User: The target is a resolvase/invertase-type recombinase catalytic domain-containing protein from Actinomycetes.

Target sequence: MYAAIYTRNARPNAGLFQAQCADCKRLAAESGFEVVGEFHDDGHPGSGLDQLLALARGGNVSAVVVRDVNRFGRAFDAFGRVMTTLDEVGVLLYIVGEGRLTDTQRSVLGLMRVLTDCGTEQPRRGLRP

Starting minibinder: SSSENVREFKRLLRRVVKALKRGESISEVEDELARVIKKMSPEDLEEAIRVLSELARKYRDSRKIRRFFRFFLIMLRRYMEFRARAAQ

The two are predicted to dock like this:
Amino acid sequence: MYAAIYTRNARPNAGLFQAQCADCKRLAAESGFEVVGEFHDDGHPGSGLDQLLALARGGNVSAVVVRDVNRFGRAFDAFGRVMTTLDEVGVLLYIVGEGRLTDTQRSVLGLMRVLTDCGTEQPRRGLRP
Amino acid sequence: SSSENVREFKRLLRRVVKALKRGESISEVEDELARVIKKMSPEDLEEAIRVLSELARKYRDSRKIRRFFRFFLIMLRRYMEFRARAAQ
């Protein structure tokens, strides 16, 4: 079983990067996954996240591991796009401290996405007030 | 004391606990939860956070239920941050 790791810092921070990687690798190993891809962004999610999602779409991993859902961005629309992609290809999400995301936890994330729909267009990348 | 929104939130969470104990989805309550949370003032949201924290503690011996409420608490805090930024 293969996993990919995604890490992100608001700005370059070697200590935080190493801590995220270590925590994600520990969770992957505890969960029975071999890590075959590690992707990173500094600042906003960008090419690192795009490469992760391309790997998932290619059928190369069974799981994605992150420190927390904020790695995908500050708004729930970025999370929603990630989860739509992972759901479409049957890839699981693992969160440090939480383990495998359950179906009922996915429902909470869906709820949060609905709650932010009226603000979705304003906080999206490329759209400014 | 609790507002009407927080009381309704607690009532809906009791239905969530029942569904979790039975291994069922919470899809039946999702729309009701969304409507209640959307009406919450910042003060209501702070109380809702405390309610979720108390439920995570109450159900600490059920890994499934504790994990759910801890996760919900984290997500609701992110929603509060989102709403605070949207208000600016």

Advisor: All structures and binding effects here are computed predictions, not measurements.

User: Should I expect mutating the binder's leucine 20 to aspartate, isoleucine 26 to leucine and phenylalanine 68 to methionine to boost binding?

Advisor: No, expect a steep decline. In helix 1, Asp20 trades packing against target Thr104 for a hydrogen bond. Leu26, in a loop, only grazes target Ser107, and Met68, in helix 4, keeps target Thr104 but loses Val108. The binder's Phe71 also loses target Val108 and Leu109, so thinner hydrophobic packing may be responsible.

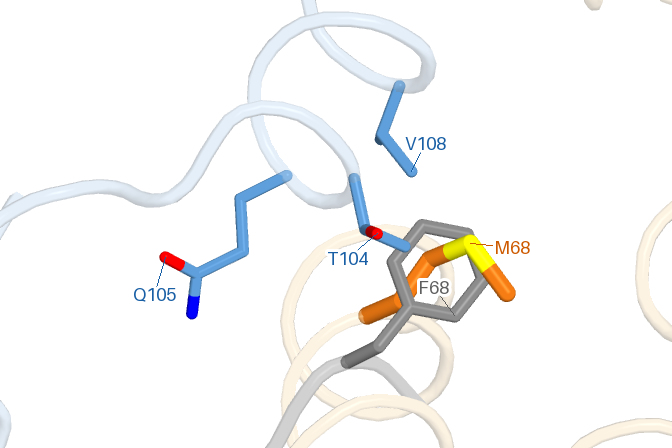
Phenylalanine 68 to methionine beside target Thr104 and Val108, with the old side chain gray, the new one orange and target residues blue. Dashes in these pictures mark polar contacts in a single prediction; the discussion ignores those that don't recur across predictions.

User: Would ordering glutamate 30 to glutamine, arginine 70 to asparagine and phenylalanine 82 to tyrosine give me a better binder?

Advisor: No, a worse one is predicted. In helix 2, Gln30 loses glutamate's hydrogen bond to target Ser107. In helix 4, the shorter Asn70 no longer reaches the backbone of target Gly97, and Tyr82 moves from target Thr116 to Phe76. Any of these could contribute.

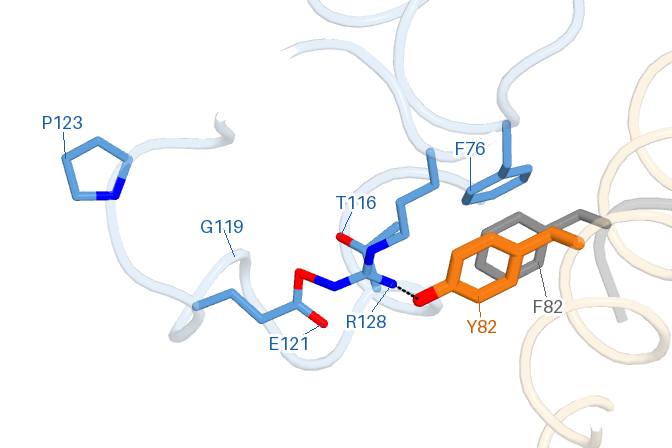
Phenylalanine 82 to tyrosine, with target Phe76 and Thr116.

User: If we mutate leucine 20 to threonine and arginine 67 to histidine, do we lose affinity?

Advisor: Yes, predicted affinity falls sharply. The smaller Thr20 hardly reaches target Thr104. His67, in helix 4, keeps arginine's hydrogen bond to the target's Glu98 backbone and adds a backbone-mediated bond with Gln105, but loses Arg100. The binder's Phe71 also leaves target Glu98. The starting design remains the current lead.

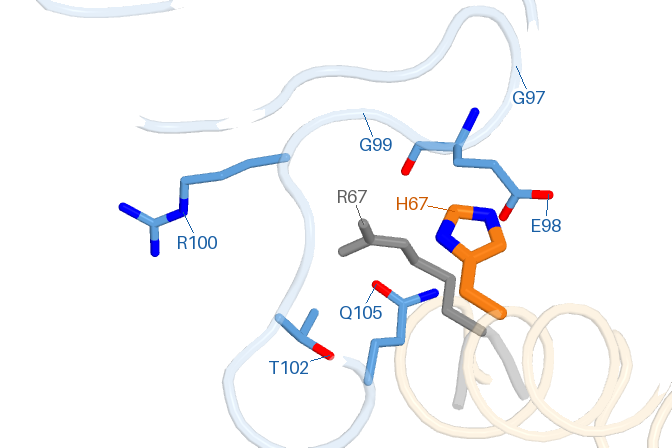
Arginine 67 to histidine, with target Glu98, Arg100 and Gln105.

User: Is the variant with methionine 75 to glutamine, arginine 78 to glycine and tyrosine 79 to leucine predicted to strengthen or weaken binding?

Advisor: Predicted to strengthen it, so this becomes the current lead. All three sit in helix 4. Gln75 keeps methionine's packing on target Val108, Leu109 and Met112 but releases Val69 and Phe76. Gly78 gives up target Asn70 and Phe76, while Leu79 covers target Met112 and Leu115 as tyrosine did. The binder's Arg67 gains a salt bridge with target Glu98. Less bulk may let the helix settle better, though the contacts don't clearly explain the gain.

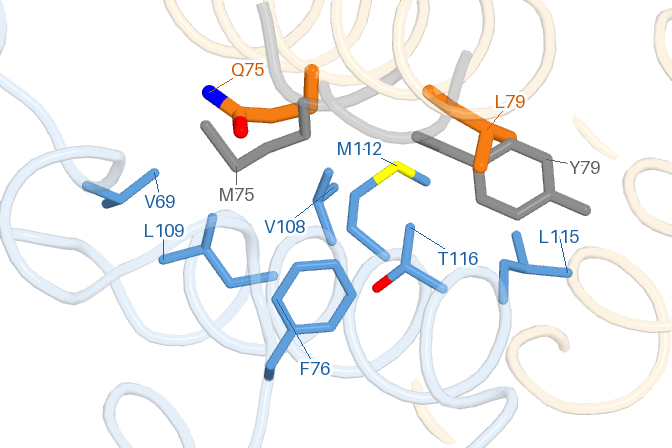
Methionine 75 to glutamine and tyrosine 79 to leucine, with target Val108, Leu109, Met112 and Leu115.

User: Should I expect a boost from alanine 34 to valine, lysine 38 to tryptophan and phenylalanine 68 to tyrosine?

Advisor: No, expect a large decline. In helix 2, formerly glancing contacts become firm: Val34 meets target Leu111 and Leu115, also reaching Leu127, and Trp38 meets Leu115. Tyr68 keeps target Thr104 and Val108. However, the Arg67 salt bridge disappears and the binder's Ile26 leaves target Ser107, so the extra bulk may disturb the fit.

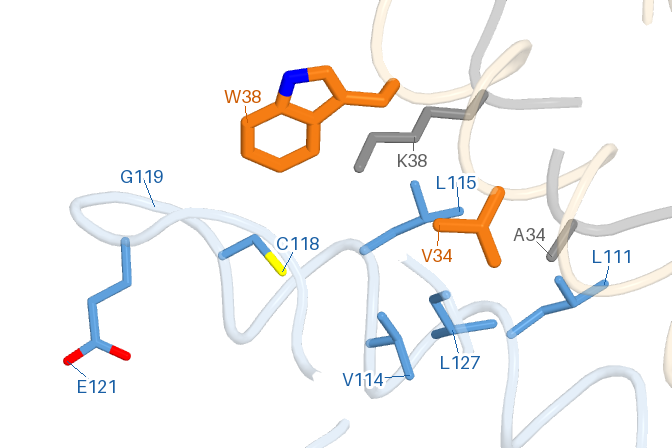
Lysine 38 to tryptophan and alanine 34 to valine, with target Leu111, Leu115 and Leu127.

User: Would glutamate 30 to methionine with isoleucine 74 to lysine give me a better binder than I have now?

Advisor: Yes, the prediction is a better binder, and it becomes the current lead. Met30 replaces the hydrogen bond to target Ser107 with packing across Ser107, Val108 and Leu111. The binder's Ala34 and Ile37 also settle against target Leu111. Lys74, in helix 4, makes no lasting contact where isoleucine brushed target Glu98. A flexible, nonpolar side chain plausibly suits this greasy patch, though methionine's effect isn't isolated.

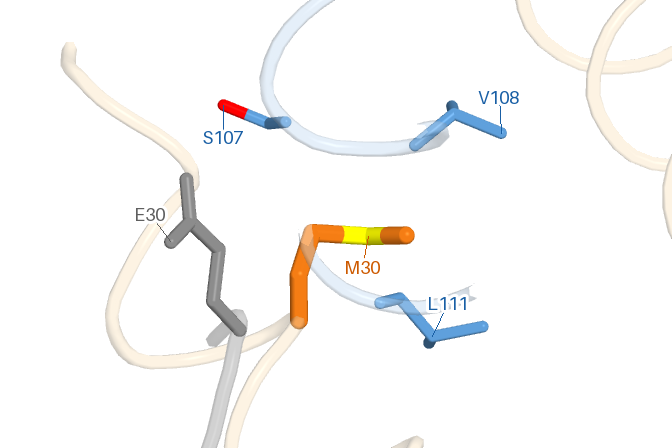
Glutamate 30 to methionine, with target Ser107, Val108 and Leu111.

User: If we make isoleucine 26 to leucine, lysine 64 to aspartate and glutamine 75 to glutamate, do we lose affinity?

Advisor: Yes, modelled affinity falls. Leu26 keeps target Thr104 and Ser107, and position 64, in helix 4, stays off the interface. Glu75 retains its packing and adds a salt bridge with target Arg74. Yet the binder's Ala34 and Lys38 lose target Val114, and its Leu79 loses Met112, which may outweigh that pairing.

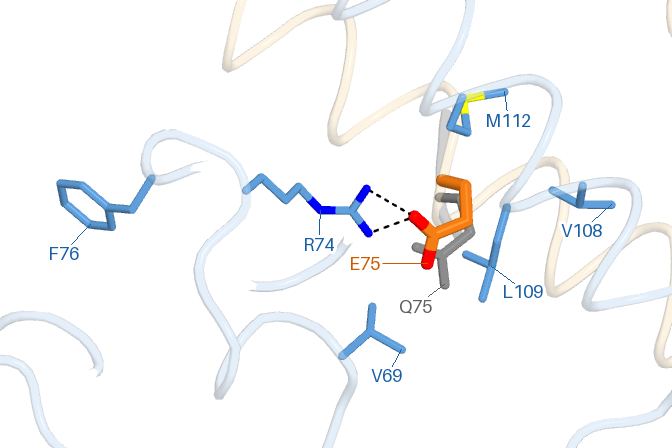
Glutamine 75 to glutamate, with target Arg74, Val108, Leu109 and Met112.

User: Is leucine 20 to isoleucine with glutamine 75 to glutamate predicted to strengthen or weaken binding?

Advisor: Neither; predicted binding stays about the same, and the current lead stands. Ile20 rests on target Thr104, which leucine only skims in the lead. Glu75 keeps target Val108, Leu109 and Met112, without the salt bridge. Glutamate therefore seems tolerable, pointing to Leu26 or Asp64 in the previous decline, unless Ile20 is compensating.

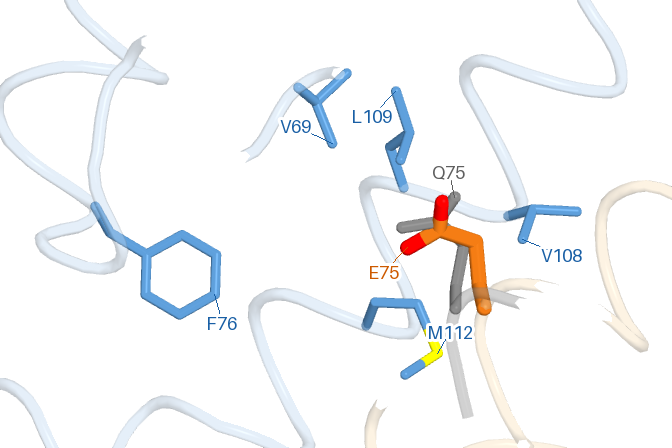
Glutamine 75 to glutamate, with target Val108, Leu109 and Met112.

User: Should I expect phenylalanine 71 to leucine and leucine 76 to isoleucine to boost binding?

Advisor: No, expect a severe decline, with no reliable placement of the binder. In the lead's helix 4, Phe71 spans target Glu98, Gln105, Val108 and Leu109, while Leu76 only brushes Met112 and Leu115. Losing the broad ring is the likelier cause, although beta-branched isoleucine could also unsettle the helix.

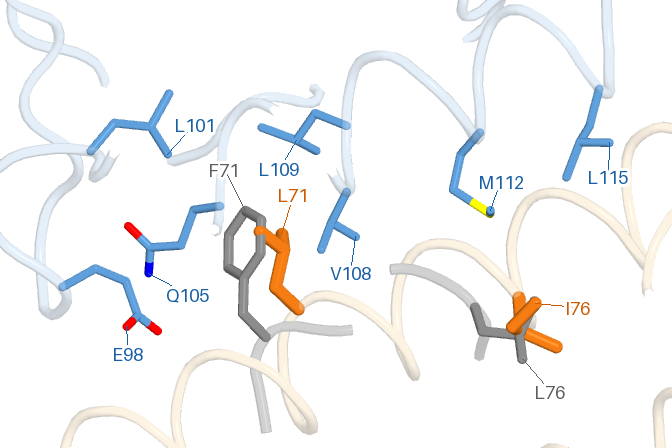
Phenylalanine 71 to leucine and leucine 76 to isoleucine, with target Gln105, Val108, Leu109 and Met112.

User: Would ordering arginine 67 to methionine and phenylalanine 71 to tyrosine give me a better binder?

Advisor: No, a much worse one is predicted. Met67's side chain cannot replace arginine's hydrogen bond to the target's Glu98 backbone. Tyr71 keeps target Gln105, Val108 and Leu109 but loses Glu98, and its hydroxyl may suit this largely nonpolar site poorly. A new salt bridge from binder Lys74 to target Glu98 doesn't make up the difference.

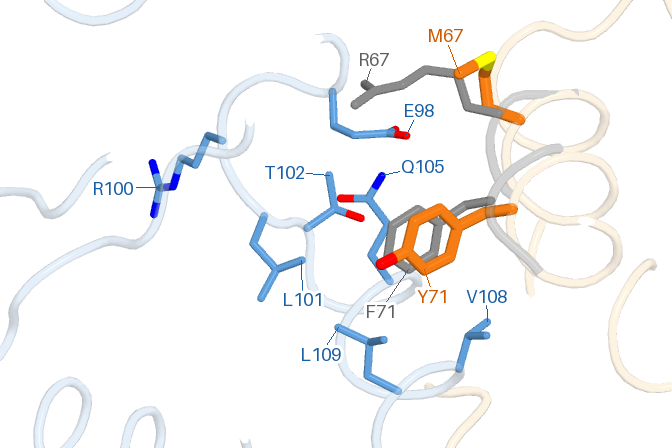
Phenylalanine 71 to tyrosine and arginine 67 to methionine, with target Glu98, Gln105, Val108 and Leu109.

User: If we make phenylalanine 68 to tyrosine, glutamine 75 to arginine and arginine 85 to isoleucine, do we lose affinity?

Advisor: Yes, computed affinity drops. Tyr68 adds target Thr104 to its Val108 contact, Arg75 packs where glutamine did, and Ile85, in helix 4, removes a like charge near target Arg74. But binder Ala34 and Lys38 lose target Val114, and Leu79 loses Met112. A bulkier, charged residue at 75 may disturb neighboring packing.

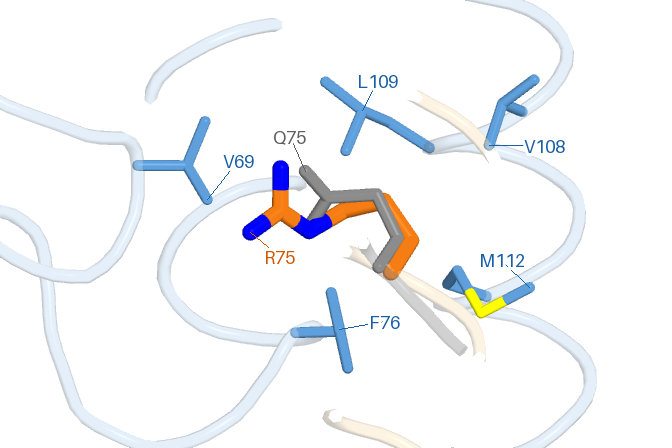
Glutamine 75 to arginine, with target Val108, Leu109 and Met112.

User: Is leucine 33 to tyrosine with arginine 67 to lysine and leucine 76 to methionine predicted to strengthen or weaken binding?

Advisor: Predicted to weaken it. Lys67 preserves the bond to the target's Glu98 backbone, and Met76 stays marginal near target Met112. Tyr33, in helix 2, presses on target Leu111, which leucine only grazed, while binder Ala34 and Ile37 lose that residue. The ring may be displacing its neighbors.

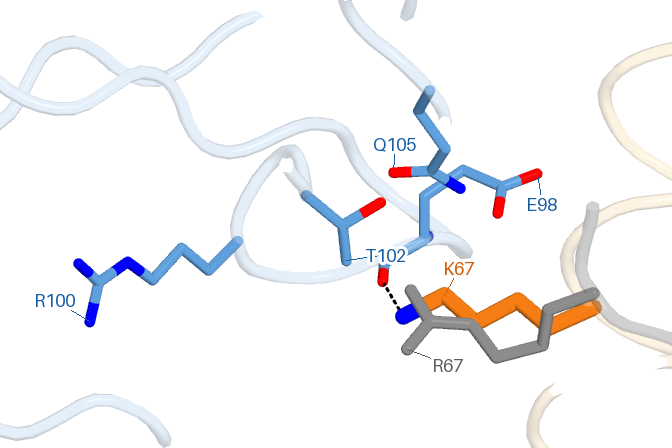
Arginine 67 to lysine, with target Glu98 and Arg100.

User: Should I expect a boost from arginine 67 to asparagine, phenylalanine 72 to tryptophan and arginine 85 to tryptophan?

Advisor: No, expect a steep decline, with the binder shifting position. Asn67 loses the bond to target Glu98. Trp72, in helix 4, keeps target Val108 but loses Leu111, perhaps because it is too large for phenylalanine's slot. Trp85 exchanges the like charge near target Arg74 for contact with Pro123.

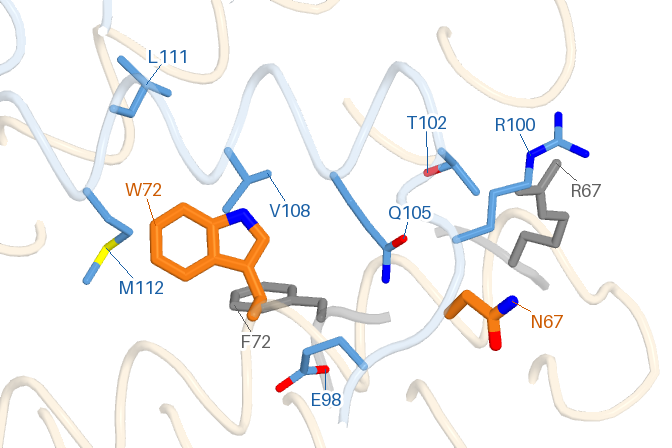
Phenylalanine 72 to tryptophan and arginine 67 to asparagine, with target Glu98, Val108 and Leu111.

User: Would isoleucine 26 to glutamine, serine 27 to histidine and phenylalanine 72 to glutamine give me a better binder?

Advisor: No, a far worse one is predicted, without a dependable bound arrangement. In the lead, Ile26 lies against target Thr104 and Ser107, Ser27 in helix 2 skims Ser107, and Phe72 covers Val108 and Leu111. Polar glutamines probably replace that nonpolar packing poorly.

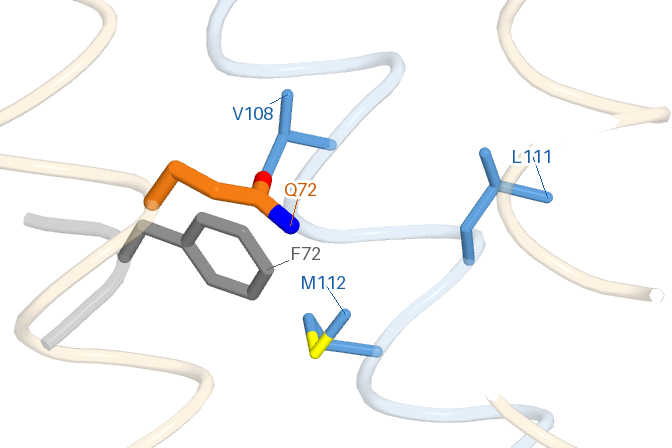
Phenylalanine 72 to glutamine, with target Val108, Leu111 and Met112.

User: If we make lysine 38 to glutamate, glutamine 75 to tryptophan and arginine 85 to alanine, do we lose affinity?

Advisor: Yes, predicted affinity falls. Trp75 keeps glutamine's contacts and extends to target Val69, Phe76, Leu127 and Pro129, while Ala85 removes the like charge near target Arg74. However, Glu38 and binder Ala34 lose target Val114, and Leu79 loses Met112. The large ring may gain its contacts at their expense.

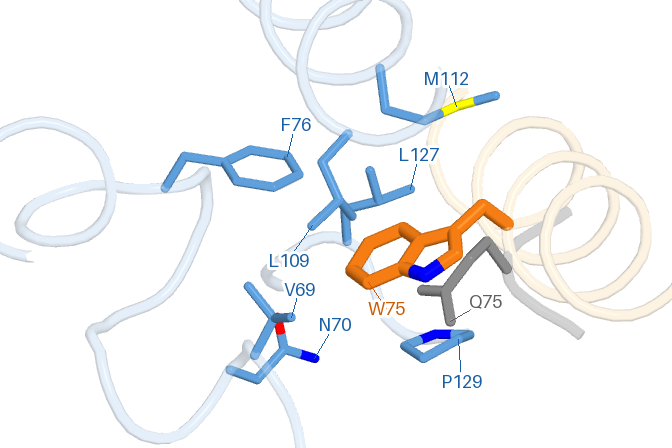
Glutamine 75 to tryptophan, with target Val69, Phe76, Leu109 and Met112.

User: Is methionine 30 to histidine with alanine 34 to glycine and phenylalanine 72 to leucine predicted to strengthen or weaken binding?

Advisor: Predicted to weaken it greatly, leaving the binder's placement uncertain. All three original residues touch target Leu111, with Met30 and Phe72 also covering Val108. More polar histidine and smaller glycine and leucine probably erode that shared patch, and glycine may loosen helix 2.

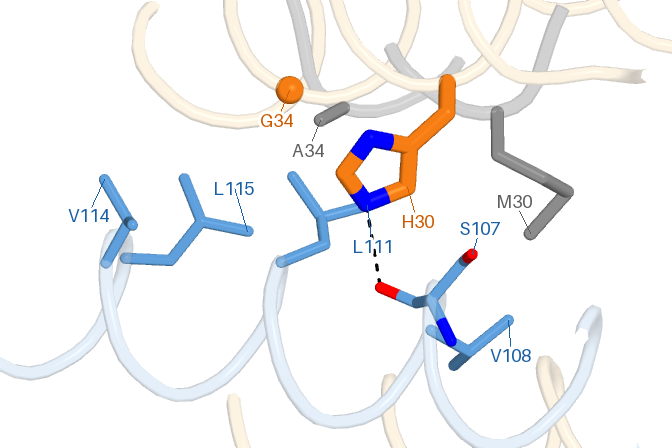
Methionine 30 to histidine and alanine 34 to glycine, with target Val108, Leu111 and Val114.

User: Which design is best overall, and what does this target want?

Advisor: The current lead, carrying Met30, Lys74, Gln75, Gly78 and Leu79, has a confidently modelled interface and is predicted to bind better than the start.

Final sequence: SSSENVREFKRLLRRVVKALKRGESISEVMDELARVIKKMSPEDLEEAIRVLSELARKYRDSRKIRRFFRFFLKQLRGLMEFRARAAQ

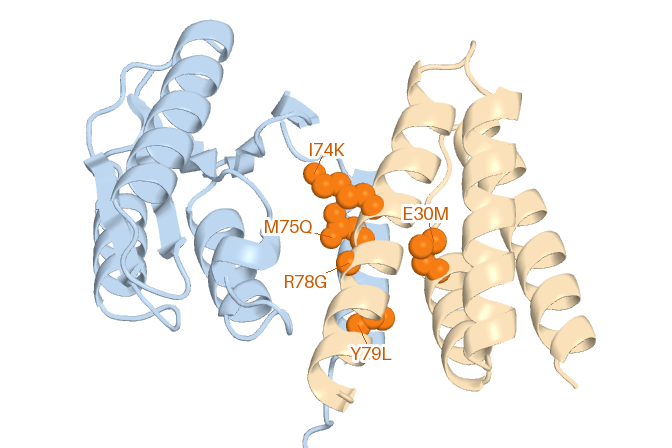
The final complex, with the target pale blue, the binder pale orange and side chains that differ from the start as orange spheres.

The predictions favor close, mostly nonpolar packing along the target helix from Thr104 to Leu115. On the binder, that means phenylalanines at 68, 71 and 72 around target Val108, with Met30, a small Ala34 and Ile37 around Leu111. Binder Ile26 covers target Thr104 and Ser107, Lys38 meets Val114, and Leu79 covers Met112 and Leu115. Position 75 suits a medium-sized glutamine, or perhaps glutamate, and Arg67 supplies a hydrogen bond to the target's Glu98 backbone.

The predictions disfavor variants that replace those phenylalanines or Arg67, or add bulk at binder positions 33, 34, 38 or 75. Extra contacts and salt bridges don't guarantee a predicted gain. Because mutations always come in groups here, each single-position preference remains an inference.